The binder covers a helical face of the Stage 0 sporulation protein A homolog from Bacillota, along with nearby loops, where a strip of hydrophobic side chains lies among glutamates and lysines. Every structure and outcome described here comes from computational prediction, not measurement.

Target sequence: MKGKILVCDDEKEILEILELYLEKEGYEIIKAKDGLDGIEKIKENTDIDLAILDIMMPRADGYKVVKEIRKLYTMPIIMLSAKNQDADKILGLDLGADDYISKPFNPLEVVARVNAQIRRSNSLISDEEKEQVISIGDIKLDSYNVQVVVRDEEIELTSIEYGILKYLMQNSGRILTKNQIFEAVWNEQFLSGDNTIMVHISRLREKIEEDSRNPVYLKTVRGLGYKFEKKVK

Starting minibinder, 79 residues: SRMILRDARLILRQLRRLNAQGGVDFSELIRRTDALRREAEDQARRSGRISGRLRAASDEIYDEVAAAVLAEVERRRAQ

Here is the predicted structure of the unmutated complex.
Amino acid sequence: MKGKILVCDDEKEILEILELYLEKEGYEIIKAKDGLDGIEKIKENTDIDLAILDIMMPRADGYKVVKEIRKLYTMPIIMLSAKNQDADKILGLDLGADDYISKPFNPLEVVARVNAQIRRSNSLISDEEKEQVISIGDIKLDSYNVQVVVRDEEIELTSIEYGILKYLMQNSGRILTKNQIFEAVWNEQFLSGDNTIMVHISRLREKIEEDSRNPVYLKTVRGLGYKFEKKVK
Amino acid sequence: SRMILRDARLILRQLRRLNAQGGVDFSELIRRTDALRREAEDQARRSGRISGRLRAASDEIYDEVAAAVLAEVERRRAQ
Repeated sequence: MKGKILVCDDEKEILEILELYLEKEGYEIIKAKDGLDGIEKIKENTDIDLAILDIMMPRADGYKVVKEIRKLYTMPIIMLSAKNQDADKILGLDLGADDYISKPFNPLEVVARVNAQIRRSNSLISDEEKEQVISIGDIKLDSYNVQVVVRDEEIELTSIEYGILKYLMQNSGRILTKNQIFEAVWNEQFLSGDNTIMVHISRLREKIEEDSRNPVYLKTVRGLGYKFEKKVK
Repeated sequence: SRMILRDARLILRQLRRLNAQGGVDFSELIRRTDALRREAEDQARRSGRISGRLRAASDEIYDEVAAAVLAEVERRRAQ
């Protein structure tokens, strides 16, 4: 068994299609027909490895389910979002969701994202030893020495740039909102409308990317935030 | 072989349910999926196995059906 996945959606056809495709991949599926059912399933099952949540559901919406999951668990959460609902995606990510998929979706895309999230989650849990060096592609971050090496050349980052890079690399593959990045690095509450993070992201790209106009590591996810890709050379 | 037959039956039930509700006509996809189910049953009865070619054909039909069903569900929700 590759893992146990909660699928929470009030559309019977969506539940059935996702079950069909995910079971072919070796996953066990727990279906929930609305948000309250999803919360009950989360409480009844302590071994859920990933949740797929629709936003708009009766009795409790997807946001409430995300909040309830995050009270108890850290498993990956993928939101299903309607087209043209960017504010809903941002709110879900701020509450702790890890990714989103726009409706209508291709079931094979869902499978690919589930596989990626499960693989990433297992990687983060694998070692008891504190990891002092994070290496992704050409970038090495040594948190013990506070040193960053890109393509075998040590680079100098401001303390804010270093903090952002470290947070992004520690959460590689996960979409992080401006709010999440700000609060992790500044240890302060994010104020709406602050574009300071955008400036630091631009400066960081200039230092780590071969071509800052075509980033391969530090991606913008339009309307949502930023993601650090795991690309292996 | 049991997986293909179970999946075909689930898909047929889904298509027939949506078709009965009106909107987009699923009669052609129902006919094609039912034909695949009947051929899979015949192969399983004759040899106890489903050929690799029929498995590939089933994957193609299932992908096509999933796309059509998900599009119809989204269309109905938007109304």

The binder meets the target with helices 1 and 3. Each mutant is built on and compared with the baseline, the best design so far. Residues are the binder's unless marked as the target's.

Does Asp7Lys + Gln14Met + Asp59Leu confer improved recognition of the target? No; predicted recognition is about the same, so the baseline stays. Position 7 still touches target Leu20. Met14 lies against target Glu13, Glu16 and Ile17 without glutamine's hydrogen bonds, and Leu59 trades a salt bridge to target Lys24 for packing. Nonpolar contact may offset the lost polar bonds.

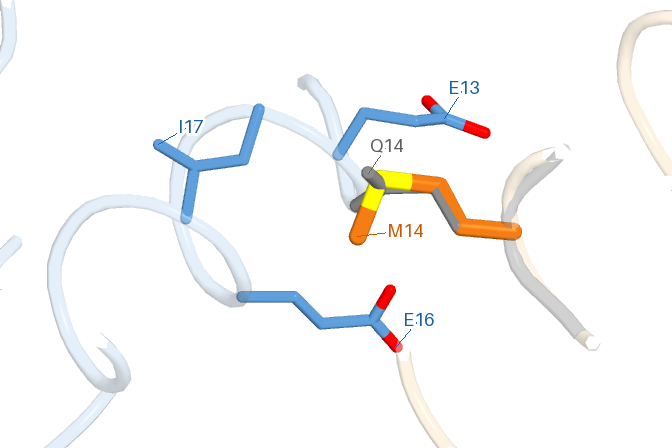
Gln14Met beside target Glu13, Glu16 and Ile17, with the old side chain gray, the new one orange and target residues blue. Dashes in these pictures mark polar contacts in a single prediction; the text counts only contacts that most of the models share.

By your best estimate, does Arg17Gln + Asp63Met strengthen, weaken or preserve binding? Weakens, by this prediction. The mutant cannot be placed reliably, but the swaps remove the charge that pairs with target Glu13 and Glu16 and the carboxylate that hydrogen-bonds to target Tyr21. Either loss could matter.

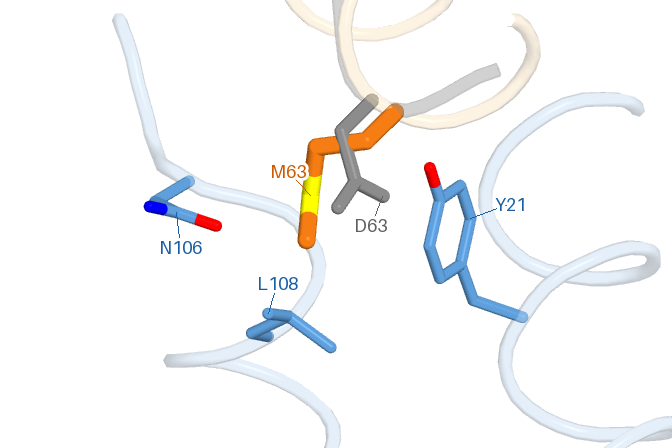
Asp63Met near target Tyr21, Asn106 and Leu108.

Is the binder worse than the baseline after Asp63Asn + Leu70Met + Arg77Lys? Yes, it is predicted to bind worse. In the baseline, Asp63 bonds to target Tyr21, Leu70 rests on target Ile17, Phe105 and Pro107, and Arg77 pairs with target Asp10, Glu11 and Asp54. Although the swaps are conservative, the mutant's position is uncertain and the cause unresolved.

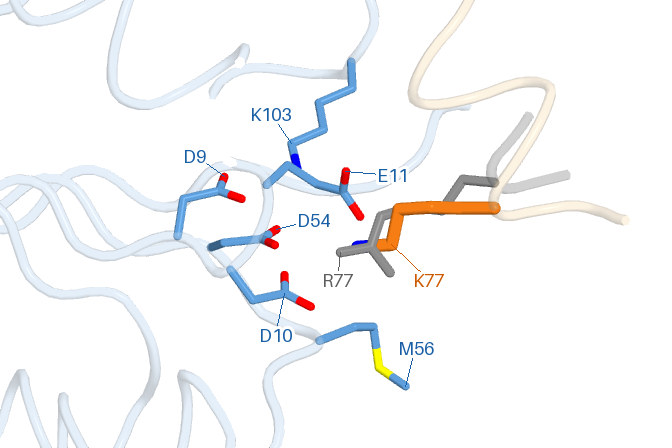
Arg77Lys near target Asp10, Glu11, Asp54 and Lys103.

Does Val69Met + Leu70Phe + Val73Arg improve recognition? No, predicted recognition worsens greatly. Val69 ordinarily fits against target Glu13 and Ile17, and Val73 against target Glu11, Glu13 and Ile14. Enlarging both along with Leu70 may crowd helix 3 off the surface, though no dependable model shows this.

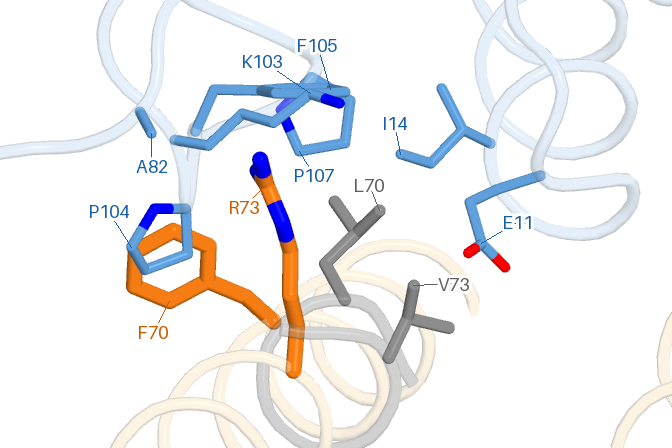
Val73Arg and Leu70Phe, overlaid on the baseline's pose, near target Glu11, Ile14 and Phe105.

Would you expect Asp59Ser + Val73Ala + Arg77Leu to strengthen, weaken or preserve binding? Weaken it sharply, by this estimate. The swaps remove salt-bridging groups at 59 and 77 and trim the side chain covering target Ile14. Lost packing may contribute, but no clear binding arrangement emerges.

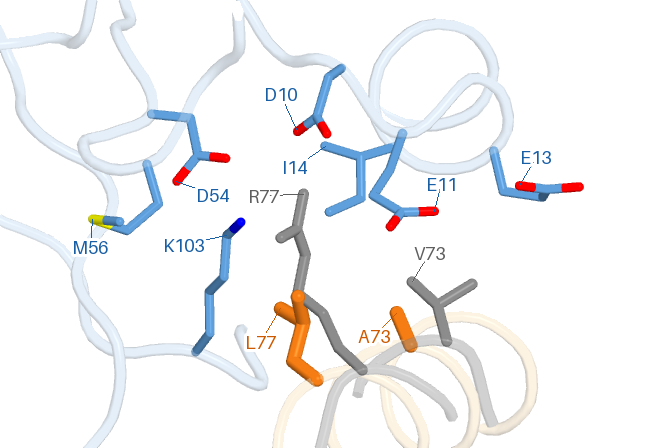
Arg77Leu and Val73Ala, overlaid on the baseline's pose, near target Asp10, Glu11 and Ile14.

Does Asp59Glu + Val73Pro make a worse binder? Yes, far worse in the prediction, with no settled placement. Glu59 keeps the charge that pairs with target Lys24, so proline is the likelier cause: it replaces a packed valine and lacks the backbone hydrogen that a helix relies on.

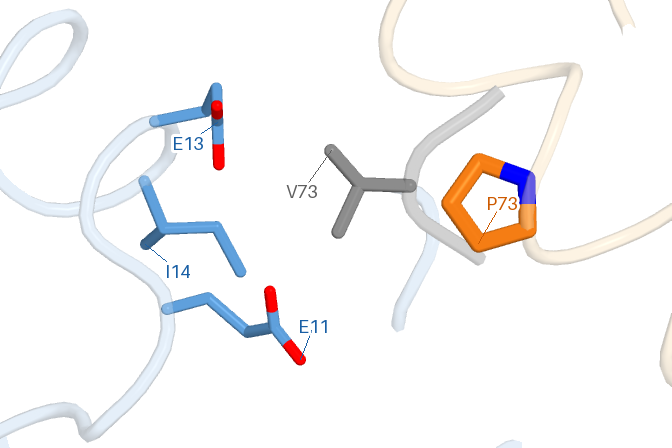
Val73Pro, overlaid on the baseline's pose, beside target Glu11, Glu13 and Ile14.

Is recognition improved by Arg6Met + Asp59Phe + Ala66Leu? No, computed recognition falls steeply. Salt bridges to target Glu23 and Lys24 become impossible, and leucine may not fit where Ala66 nestles against target Ile17 and Tyr21. Without a trustworthy structure, both explanations remain inferences.

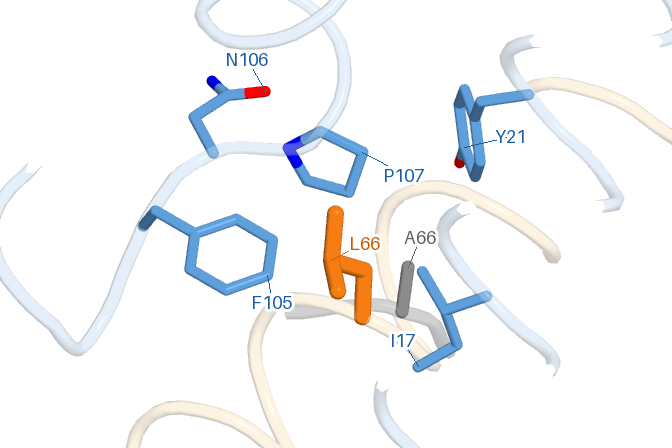
Ala66Leu, overlaid on the baseline's pose, near target Ile17, Tyr21 and Phe105.

What is your estimate for Asp7Leu + Ala8Tyr + Arg9Leu: stronger, weaker or unchanged binding? Weaker, by this prediction. Asp7 touches target Leu20, whereas Ala8 and Arg9 have no lasting partner on the target. The mutant's placement is unclear, and the contacts do not explain the decline.

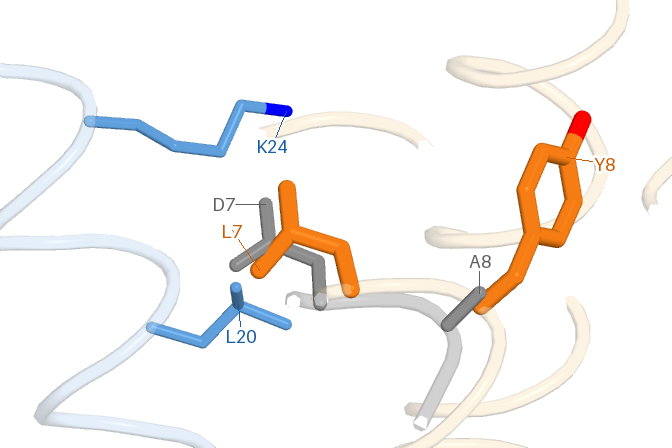
Asp7Leu and Ala8Tyr near target Leu20 and Lys24.

Is the binder worse after Leu10Lys + Tyr62Met + Arg77Ser? No, it is predicted to bind far better and becomes the baseline. Leu10 has no steady contact, but Lys10 forms a salt bridge with target Glu23. Flexible Met62 keeps the backbone hydrogen bond to target Tyr21 and settles against target Leu20, Tyr21 and Lys24. Ser77 gives up arginine's salt bridges but escapes the like charge of target Lys103. Elsewhere, Gln14 shifts a hydrogen bond from target Glu16 to target Glu13, and Leu70 leaves target Ile17. The new charge pair and packing plausibly help, though no swap can be credited alone.

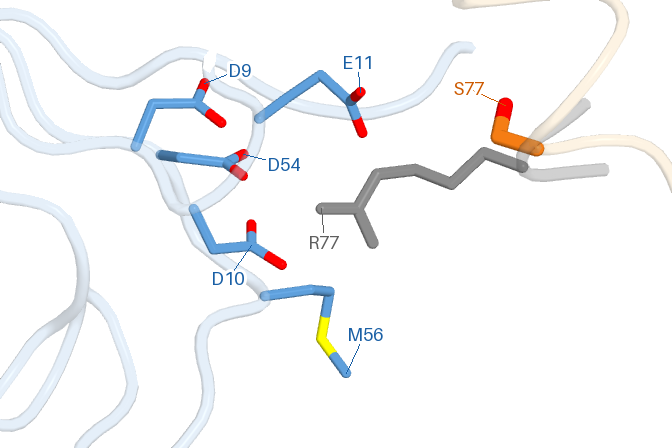
Arg77Ser near target Asp10, Glu11 and Asp54.

Does Asp7Met + Gln14Leu confer improved recognition? Yes, predicted recognition improves, and both swaps are carried forward. Met7 keeps the contact with target Leu20, now with matching hydrophobic character. Leu14 exchanges hydrogen bonds for packing against target Glu13, Glu16 and Ile17, and Arg76 gains a salt bridge to target Glu13. Glutamates have nonpolar stems, which may explain how leucine suits this acidic patch. The earlier mutant containing Met14 only breaks even, so a hydrophobic residue here is no guarantee.

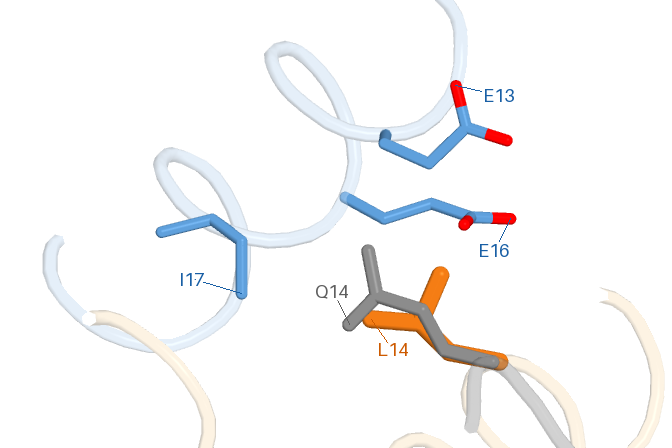
Gln14Leu beside target Glu13, Glu16 and Ile17.

Should Arg6Lys + Ile11Thr + Ser77Asn strengthen, weaken or preserve binding? Preserve it, by this estimate, and the baseline stands. Lys6 retains the salt bridge to target Glu23, and Asn77 hydrogen-bonds to target Glu11, as Ser77 now does. Thr11 only grazes target Leu20, a loss perhaps offset as Met3 meets target Glu23 and Met7 reaches target Lys24.

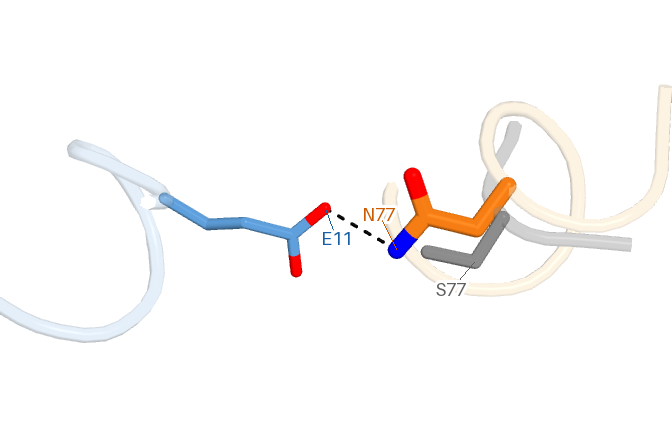
Ser77Asn beside target Glu11.

Does Glu28Arg + Arg46Glu leave the binder worse than the baseline? No, modelled binding is about the same, and neither swap is kept. Both positions lie on helix 2, without sustained target contact before or after their charges are reversed.

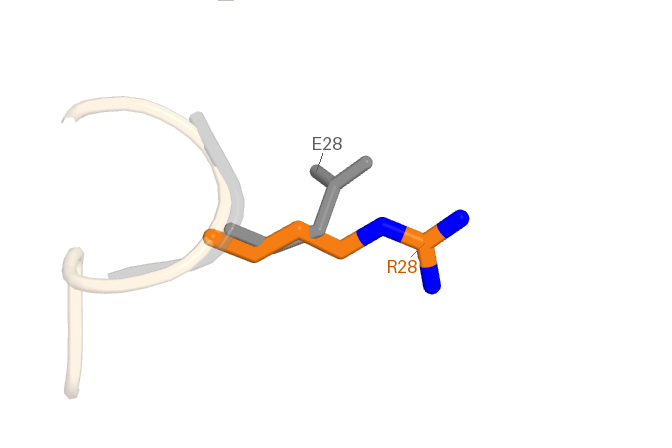
Glu28Arg, with no target residue close enough to draw.

Does Arg2Glu + Ser77Arg improve recognition? No; predicted recognition is essentially unaffected. Position 2 stays out of the interface. Arg77 replaces the hydrogen bond to target Glu11 with a salt bridge but approaches target Lys103, so attraction and repulsion may cancel.

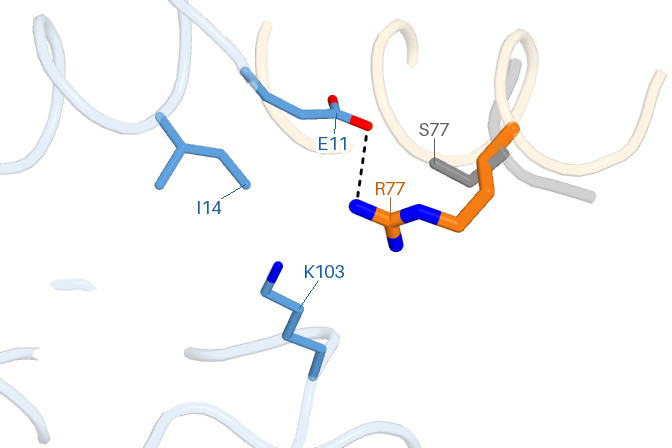
Ser77Arg near target Glu11, Ile14 and Lys103.

Could you estimate whether Glu28Arg + Ser77Arg strengthens, weakens or preserves binding? Preserves it, by this prediction, so Ser77 stays. Arg28 finds no target partner, while Arg77 leans on and pairs with target Glu11, again near target Lys103. This suggests that removing Arg77 is not the main source of the earlier large gain.

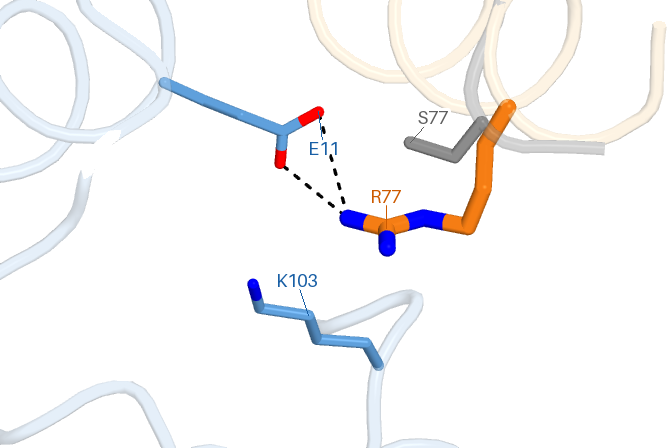
Ser77Arg beside target Glu11 and Lys103.

Is the binder worse after Leu14Phe + Val69Ile? Yes, it is predicted to bind much worse. Leu14 and Val69 converge on target Glu13 and Ile17 from different helices. Enlarging both may overfill that shared space, although the mutant yields no reliable complex to inspect.

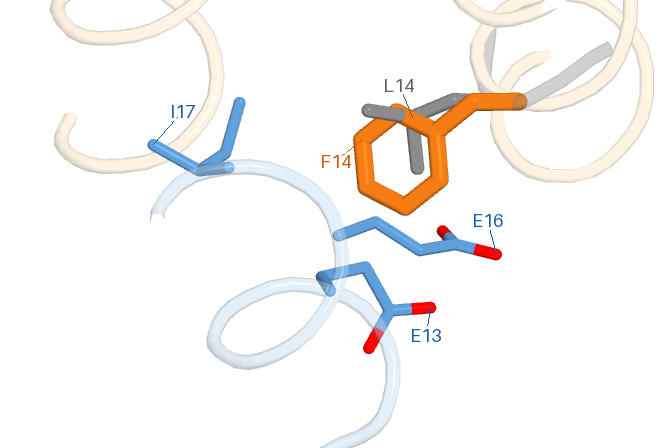
Leu14Phe, overlaid on the baseline's pose, beside target Glu13, Glu16 and Ile17.

Does Arg17Tyr + Glu74Phe confer improved recognition? No; computed recognition is about level, and the baseline stays. Tyr17 still touches target Lys12, shedding both that like-charge encounter and the salt bridges to target Glu13 and Glu16. Phe74 extends the contact with target Pro104 to target Lys103 and Phe105. Meanwhile, Leu70 loses target Phe105 and Met62 loses its hydrogen bond to target Tyr21, so gains and losses may balance.

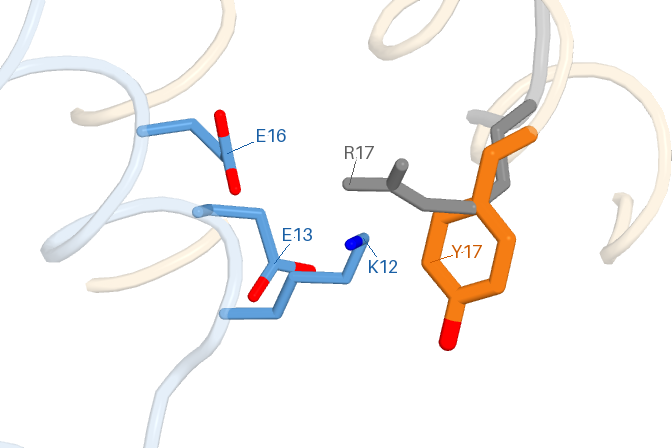
Arg17Tyr near target Lys12, Glu13 and Glu16.

The best design overall carries Asp7Met + Leu10Lys + Gln14Leu + Tyr62Met + Arg77Ser and is predicted to bind far better than the start.

Its sequence: SRMILRMARKILRLLRRLNAQGGVDFSELIRRTDALRREAEDQARRSGRISGRLRAASDEIMDEVAAAVLAEVERRSAQ

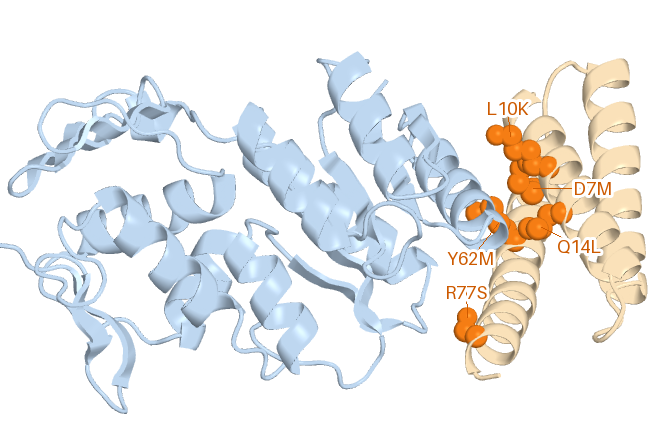
The final complex, with the target pale blue, the binder pale orange and side chains that differ from the start as orange spheres.

The predictions favor a closely fitted hydrophobic center. Met7 and Ile11 cover target Leu20, Met62 lies on target Tyr21 and Lys24, and Leu14, Ala66 and Val69 surround target Ile17. Val73 covers target Ile14, while Leu70 meets target Phe105 and Pro107. Around this center they favor complementary polar groups: Arg6 and Lys10 for target Glu23, Lys10 also for target Glu19, Arg76 for target Glu13, and Asp63 for target Tyr21. Salt bridges from positions 17 and 59 appear replaceable by packing, and position 77 accepts serine, asparagine or arginine. Although the evidence comes from combined swaps, the predictions argue against aromatic bulk at 14, larger side chains at 66, 69 and 70, and alanine, arginine or proline in place of Val73.